The target is an anti-sigma factor antagonist from Colwelliaceae, possibly a single domain of the protein. Its binding site is a mostly helical surface where hydrophobic side chains lie among polar and charged ones.

Target sequence: MLNEIYNLNNDVVIKLFEDLDADAVKAMKADLASYAELSSDIVIDLKDVDFIDSSGIGAIVFLYKRMVAKGKLVAVVGLNEQPKELFKMLMLDKTIHCFDSLEHYVTTAGMLKAV

Starting minibinder, 73 residues: MSEALDLNKEEKKDMIKLAEKLLRIASEQIKKLEANKDKAKRPKIRRLLRMLRILMRELRRDRRELVRDVENA

Binding was never measured, so all structures and outcomes described here are computational predictions.

In the starting design, the binder's N-terminal loop lay across target V25, K26, G58, A59 and F62. Binder helix 1 ran from target R66 past V61 to L90 and M91, while helix 3 covered target S54 and the stretch from Q82 to L90. Each step mutated the current lead, meaning the best design up to that point. Below, target residues are labelled as such, and all others belong to the binder.

Step 1 combined M1W in the loop with L48Q in helix 3. M1 had rested against target G58, and L48 against target E85. The pair outperformed the starting design in silico and became the current lead. W1 kept the contact with target G58 and also lay against target S54, hydrogen-bonding to its backbone. Q48 met target M89, and E3 gained a backbone hydrogen bond to target K29, though E58 lost a bond to target S54. The indole may have anchored the loop, but neither mutation was tested alone.

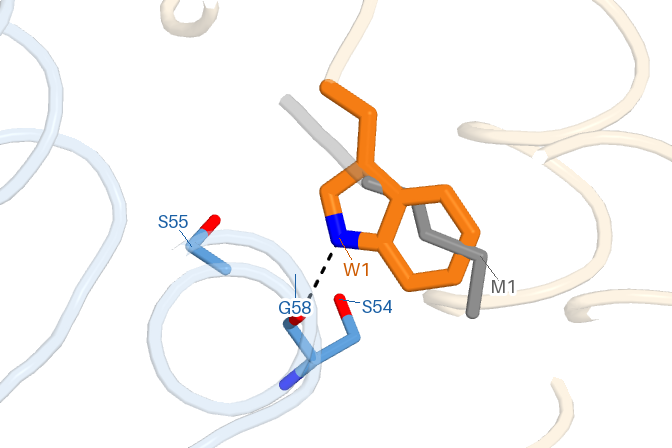
M1W beside target S54, S55 and G58, with the old side chain in gray, the new one in orange and target residues in blue. Here and below, any dashes link polar atoms that lie close in one sampled model; only those that persist from model to model count as bonds in the text.

Step 2 made E58N in helix 3, where the glutamate had hydrogen-bonded to the backbone of target S54 while sitting near the like charge of target D53. The ranking hardly moved, and the lead was kept. N58 only grazed target S54. Relief from repulsion may have offset the lost bond, or the position may simply matter little.

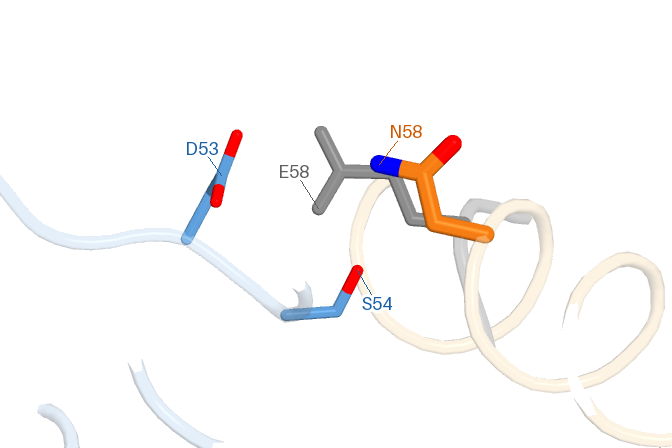
E58N with target D53 and S54.

In step 3, L5D replaced a loop leucine that had nestled against target G58, A59 and F62. This variant ranked far worse. D5 made only glancing contact with target K29, and neighbouring A4 came away from target V25. A short, charged side chain probably could not cover this nonpolar patch, since burying a carboxylate means stripping away its water.

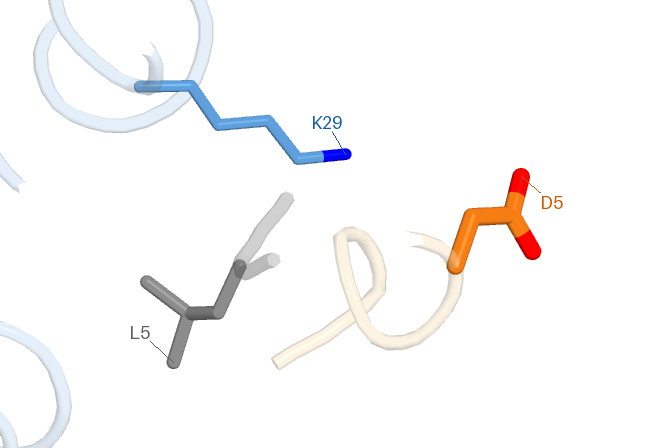
L5D near target K29, with the old binder superimposed on the new pose.

Step 4 paired W1N with Q48E. W1 had engaged target S54 and G58, and Q48 had touched target M89. In silico, the variant underperformed the current lead by a wide margin. N1 found no stable partner, E48 sat near the like charge of target E85, and L5, D6 and M51 each lost a contact. A loosened loop and charge repulsion are both plausible causes, and their shares cannot be separated.

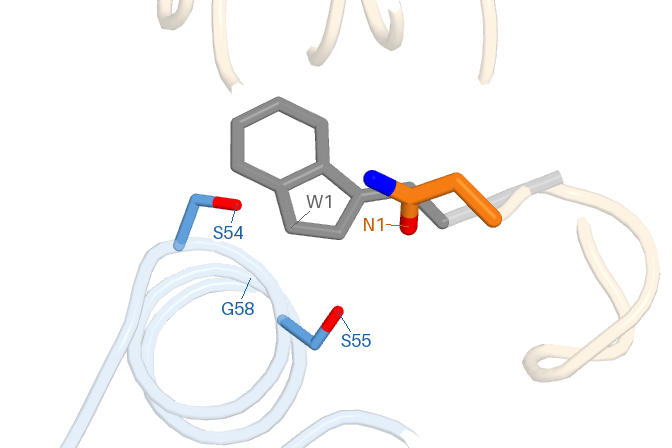
W1N with target S54, S55 and G58.

Step 5 introduced K44R and Q48I in helix 3, where K44 had only brushed target E85 and Q48 had leaned on target M89. The result was about level with the current lead, so neither was carried forward. R44 formed a salt bridge with target E85, and I48 contacted target E85 and M89. The bridge may have been worth little at the edge of the site, where water competes for charges.

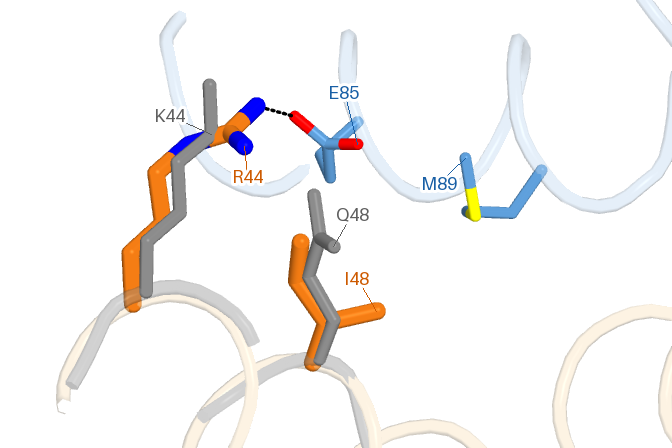
Q48I and K44R beside target E85 and M89.

In step 6, D62L replaced a helix 3 aspartate that had hydrogen-bonded to target S54. The design ranked far worse. L62 scarcely reached that serine, and L59 lost its contact with it too. Leucine resembles aspartate in shape but cannot accept a side-chain hydrogen bond, which suggests that the polar interaction helped seat this end of the helix.

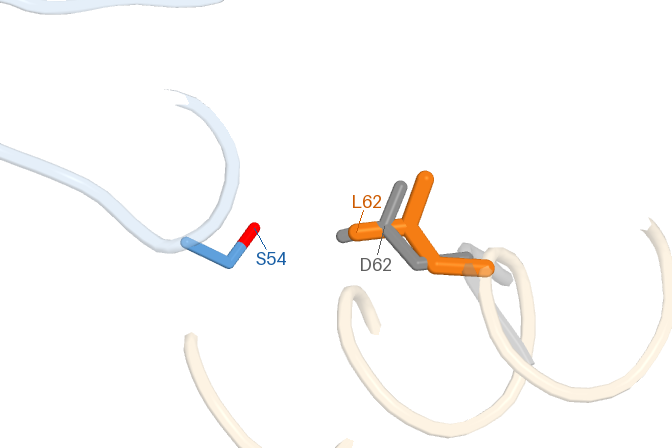
D62L next to target S54.

Step 7 tried D62I, again replacing the hydrogen-bond partner of target S54. It underperformed in silico, though less severely than the leucine. I62 made little contact with target S54, and W1 and L59 no longer pressed against that residue. With both hydrophobic replacements falling short, the missing hydrogen bond was the likeliest common cause.

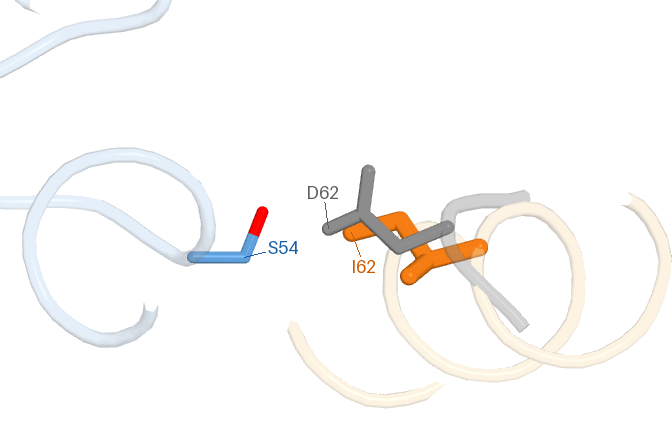
D62I next to target S54.

Step 8 put two lysines into helix 3 through M51K and D62K. M51 had lain against target Q82, L86 and M89, while D62 had bonded to target S54. A far worse ranking followed. K51 formed a salt bridge with target E85 and K62 hydrogen-bonded to target S55, but Q29 and Q48 stopped packing against target M89. The new polar contacts apparently did not make up for the original packing and hydrogen bond.

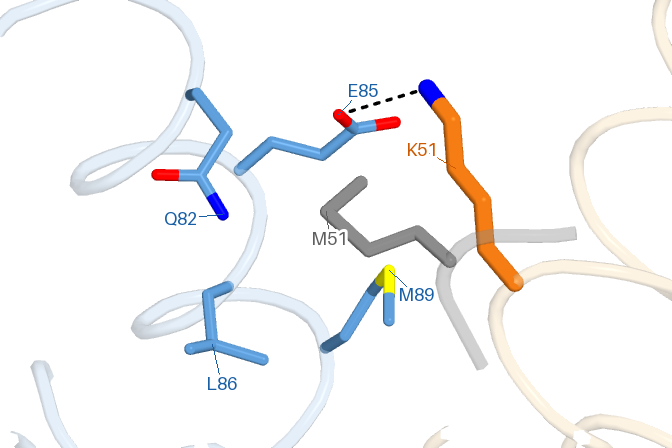
M51K among target Q82, E85, L86 and M89.

Step 9 combined M51I with E58L. The methionine had spanned target Q82, L86 and M89, and the glutamate had bonded to the backbone of target S54. Together the mutations ranked worse than the current lead. I51 only skimmed target E85, L86 and M89, while L58 settled against target D53. Branched isoleucine may lack the reach of methionine, although placing leucine beside a charge could also have contributed.

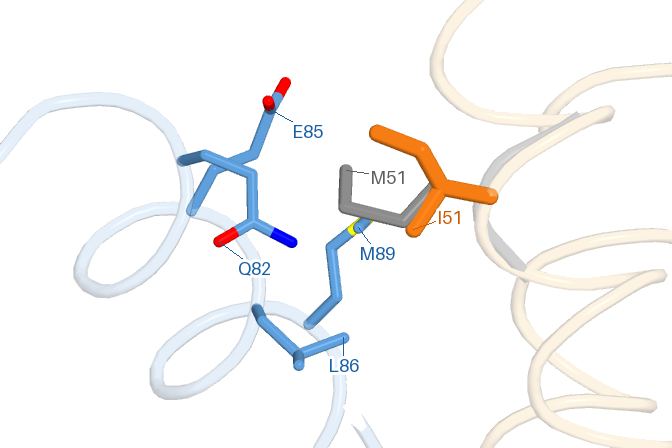
M51I among target Q82, E85, L86 and M89.

In step 10, L5W accompanied M51Q. L5 had covered target G58, A59 and F62, and M51 had covered target Q82, L86 and M89. The variant underperformed in silico. W5 spread across target L32, A36, A59, F62, L63 and R66, and Q51 hydrogen-bonded to target Q82 and E85. However, W1, E3 and M15 each lost a contact. The bulky ring may have displaced the loop, or the loss of hydrophobic contact at position 51 may have outweighed the gains.

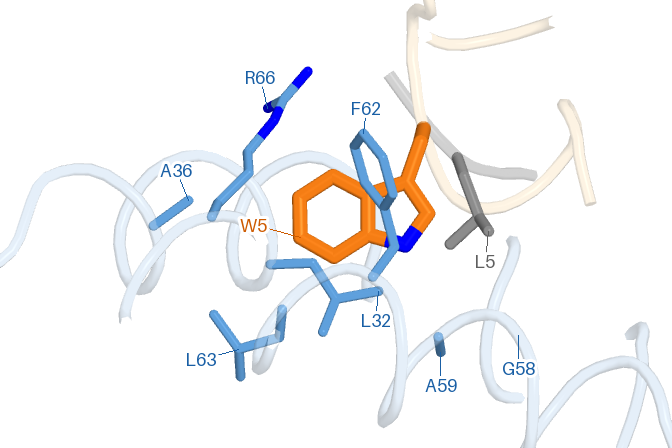
L5W with target L32, A36, G58, A59, F62, L63 and R66.

Step 11 made A4G, removing a methyl group from a loop residue that had touched target V25 and K26. This design ranked better and became the current lead, now carrying W1, G4 and Q48. G4 had only faint contact with target V25, K26 and K29, so its contacts do not explain the gain. Glycine's backbone freedom may have let the loop settle with less strain.

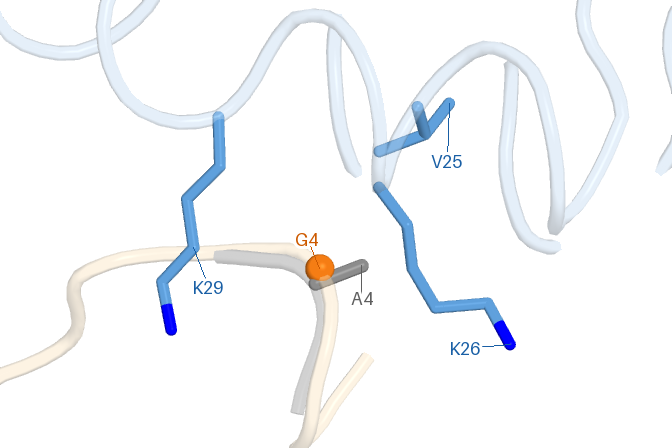
A4G beside target V25, K26 and K29.

Step 12 joined L5Y to E58K. L5 had sat on target G58, A59 and F62, and E58 had contacted target S54 close to target D53. The pair ranked worse. Y5 kept the leucine's partners, added target V25 and hydrogen-bonded to the backbone of target G58, while K58 bonded to target S55. Elsewhere, E3 lost its salt bridge to target K26 and its bond to target K29, and D62 lost its bond to target S54. Those indirect losses may explain the result, and either mutation could have caused them.

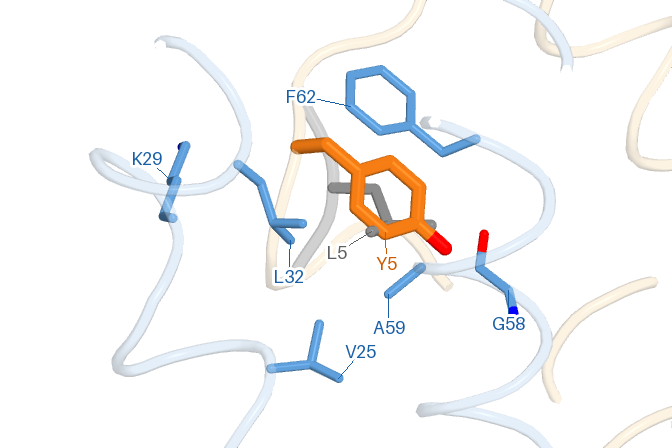
L5Y with target V25, K29, L32, G58, A59 and F62.

Step 13 tested D6V with E58Q. In the loop, D6 had made a backbone hydrogen bond to target R66, while E58 had bonded to the backbone of target S54. The ranking was essentially unchanged, and the current lead stayed. V6 preserved the backbone bond and added contact with target K29 and A33. Q58 bonded to target S54 without bringing a negative charge near target D53. Neither acidic side chain appeared essential.

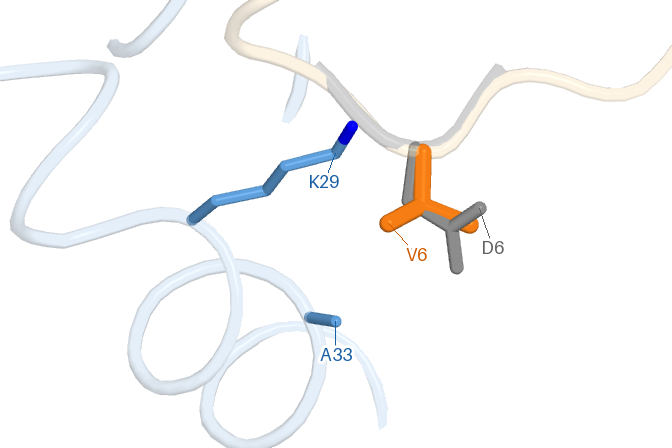
D6V beside target K29 and A33.

In step 14, G4A and L7M both altered the loop. G4 had hovered near target V25, K26 and K29, and L7 had rested on target F62. The design underperformed the current lead in silico. A4 regained contact with target V25 and K26, M7 stayed on target F62, and E3 no longer packed against target K26. This agreed with the preference for glycine in step 11, although a cost from L7M cannot be excluded.

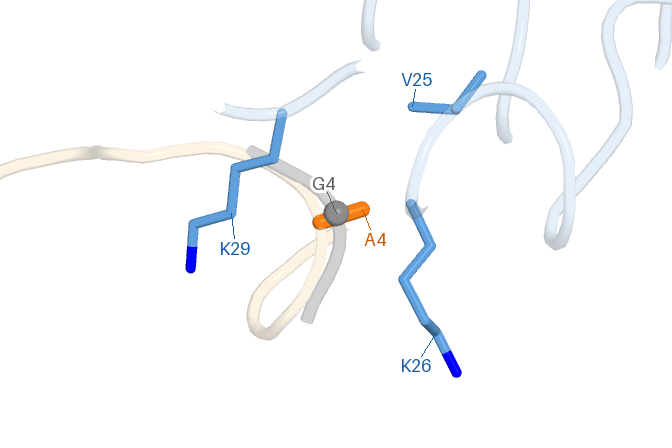
G4A beside target V25, K26 and K29.

Step 15 made A26L in helix 1 and R47W in helix 3. The original residues had only just reached target L90 and E81, respectively. The combination ranked worse. L26 pressed against target L90, but W47 found no lasting contact. Q48 also came off target M89, and M51 off target L86. The added bulk at either position may have shifted helix 3.

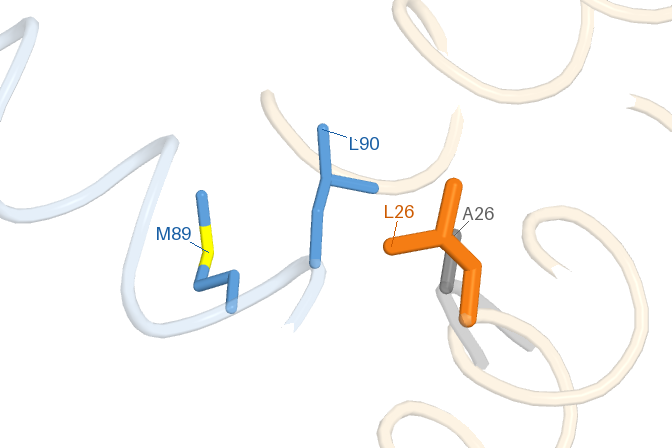
A26L near target M89 and L90.

Step 16 introduced E58Y, replacing the glutamate that lay against target S54 and near target D53. The variant roughly tied with the current lead and was not adopted. Y58 made only marginal contact with target S54. As with asparagine, giving up the glutamate's contacts along with its charge seemed to have little net effect.

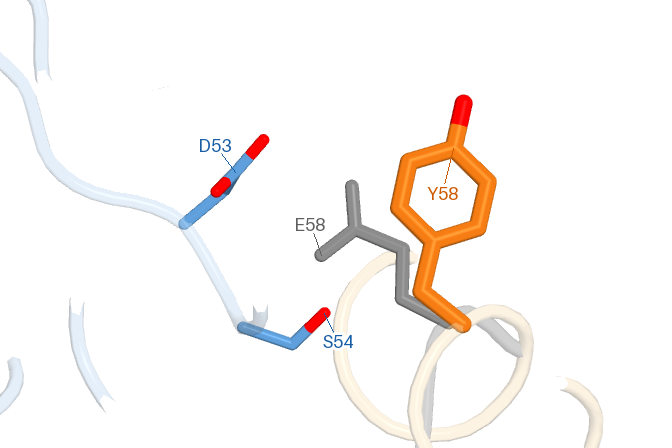
E58Y with target D53 and S54.

Step 17 paired L5W with I25M. L5 had occupied the patch at target G58, A59 and F62, and I25 in helix 1 had met target L90 and M91. In silico, this design underperformed heavily. W5 made the same broad contacts as in step 10, and M25 kept the isoleucine's partners. E3 lost its polar links to target K26 and K29, and M15 left target K65. Tryptophan again seemed to disturb the loop, though methionine may also have fitted less well at position 25.

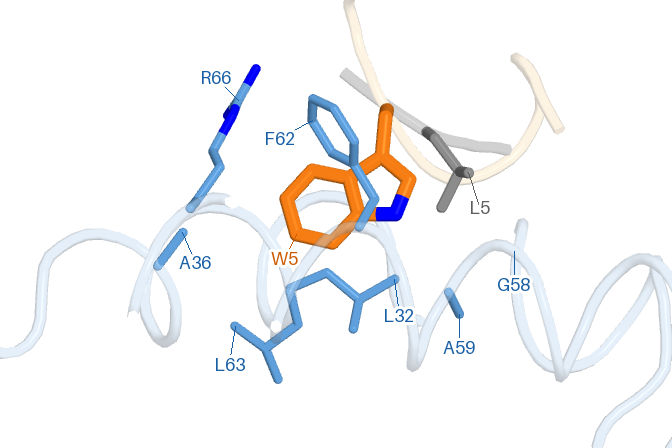
L5W amid target L32, A36, G58, A59, F62, L63 and R66.

In step 18, W1H replaced the tryptophan that had covered target S54 and G58 and bonded to the serine's backbone. The mutation ranked worse. H1 instead touched target A22 and made a backbone hydrogen bond with target S55, while L5 slipped from target G58 toward target V25. The smaller ring probably could not hold the indole's place, and this single change supports a contribution from W1 itself.

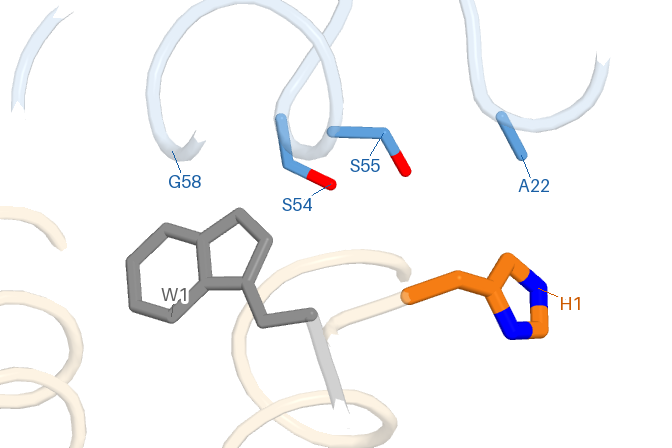
W1H with target A22, S54, S55 and G58.

The best design overall was the lead from step 11, carrying M1W, A4G and L48Q. It ranked far better than the start, and its interface was predicted with confidence.

Final sequence: WSEGLDLNKEEKKDMIKLAEKLLRIASEQIKKLEANKDKAKRPKIRRQLRMLRILMRELRRDRRELVRDVENA

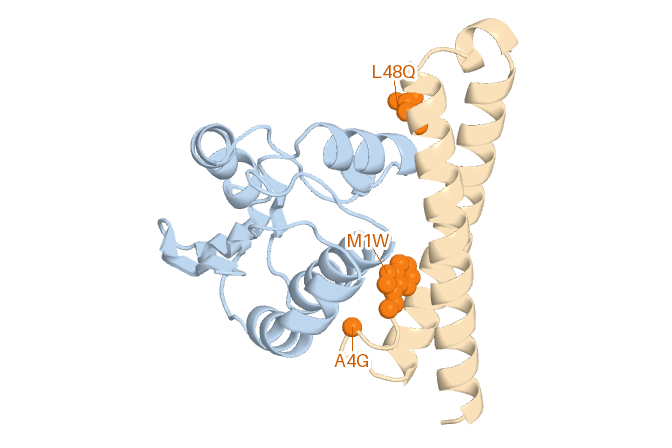
The whole final complex, with the target in pale blue, the binder in pale orange and side chains that differ from the start as orange spheres.

Against this target, the predictions favor an N-terminal loop with tryptophan at position 1 over target S54 and G58, glycine at position 4, and leucine at position 5 on target G58, A59 and F62. In helix 3, they favor aspartate at position 62 as a hydrogen-bond partner for target S54. Methionine looks preferable at position 51, against target Q82, L86 and M89, though it was only replaced alongside other mutations. Position 58 tolerated asparagine, glutamine and tyrosine, and positions 6, 44 and 48 each accepted a substitution within a pair.

The rest of the modelled interface was tested little or not at all. It included hydrophobic contacts from L7, M15, L18, L22, I25, L52, L55 and L59, a hydrogen bond from Q29 to the backbone of target M89, and salt bridges from E3 and E11 to target K26 and R66, respectively.

The predictions argue against aspartate at position 5, smaller polar residues at position 1 and aliphatic residues at position 62. Paired mutations also cast doubt on aromatics at position 5, lysine at 51 or 62, an acid at 48 near target E85, and added bulk at 26 or 47. Extra contacts did not reliably improve predicted binding, especially when they came at the expense of existing ones.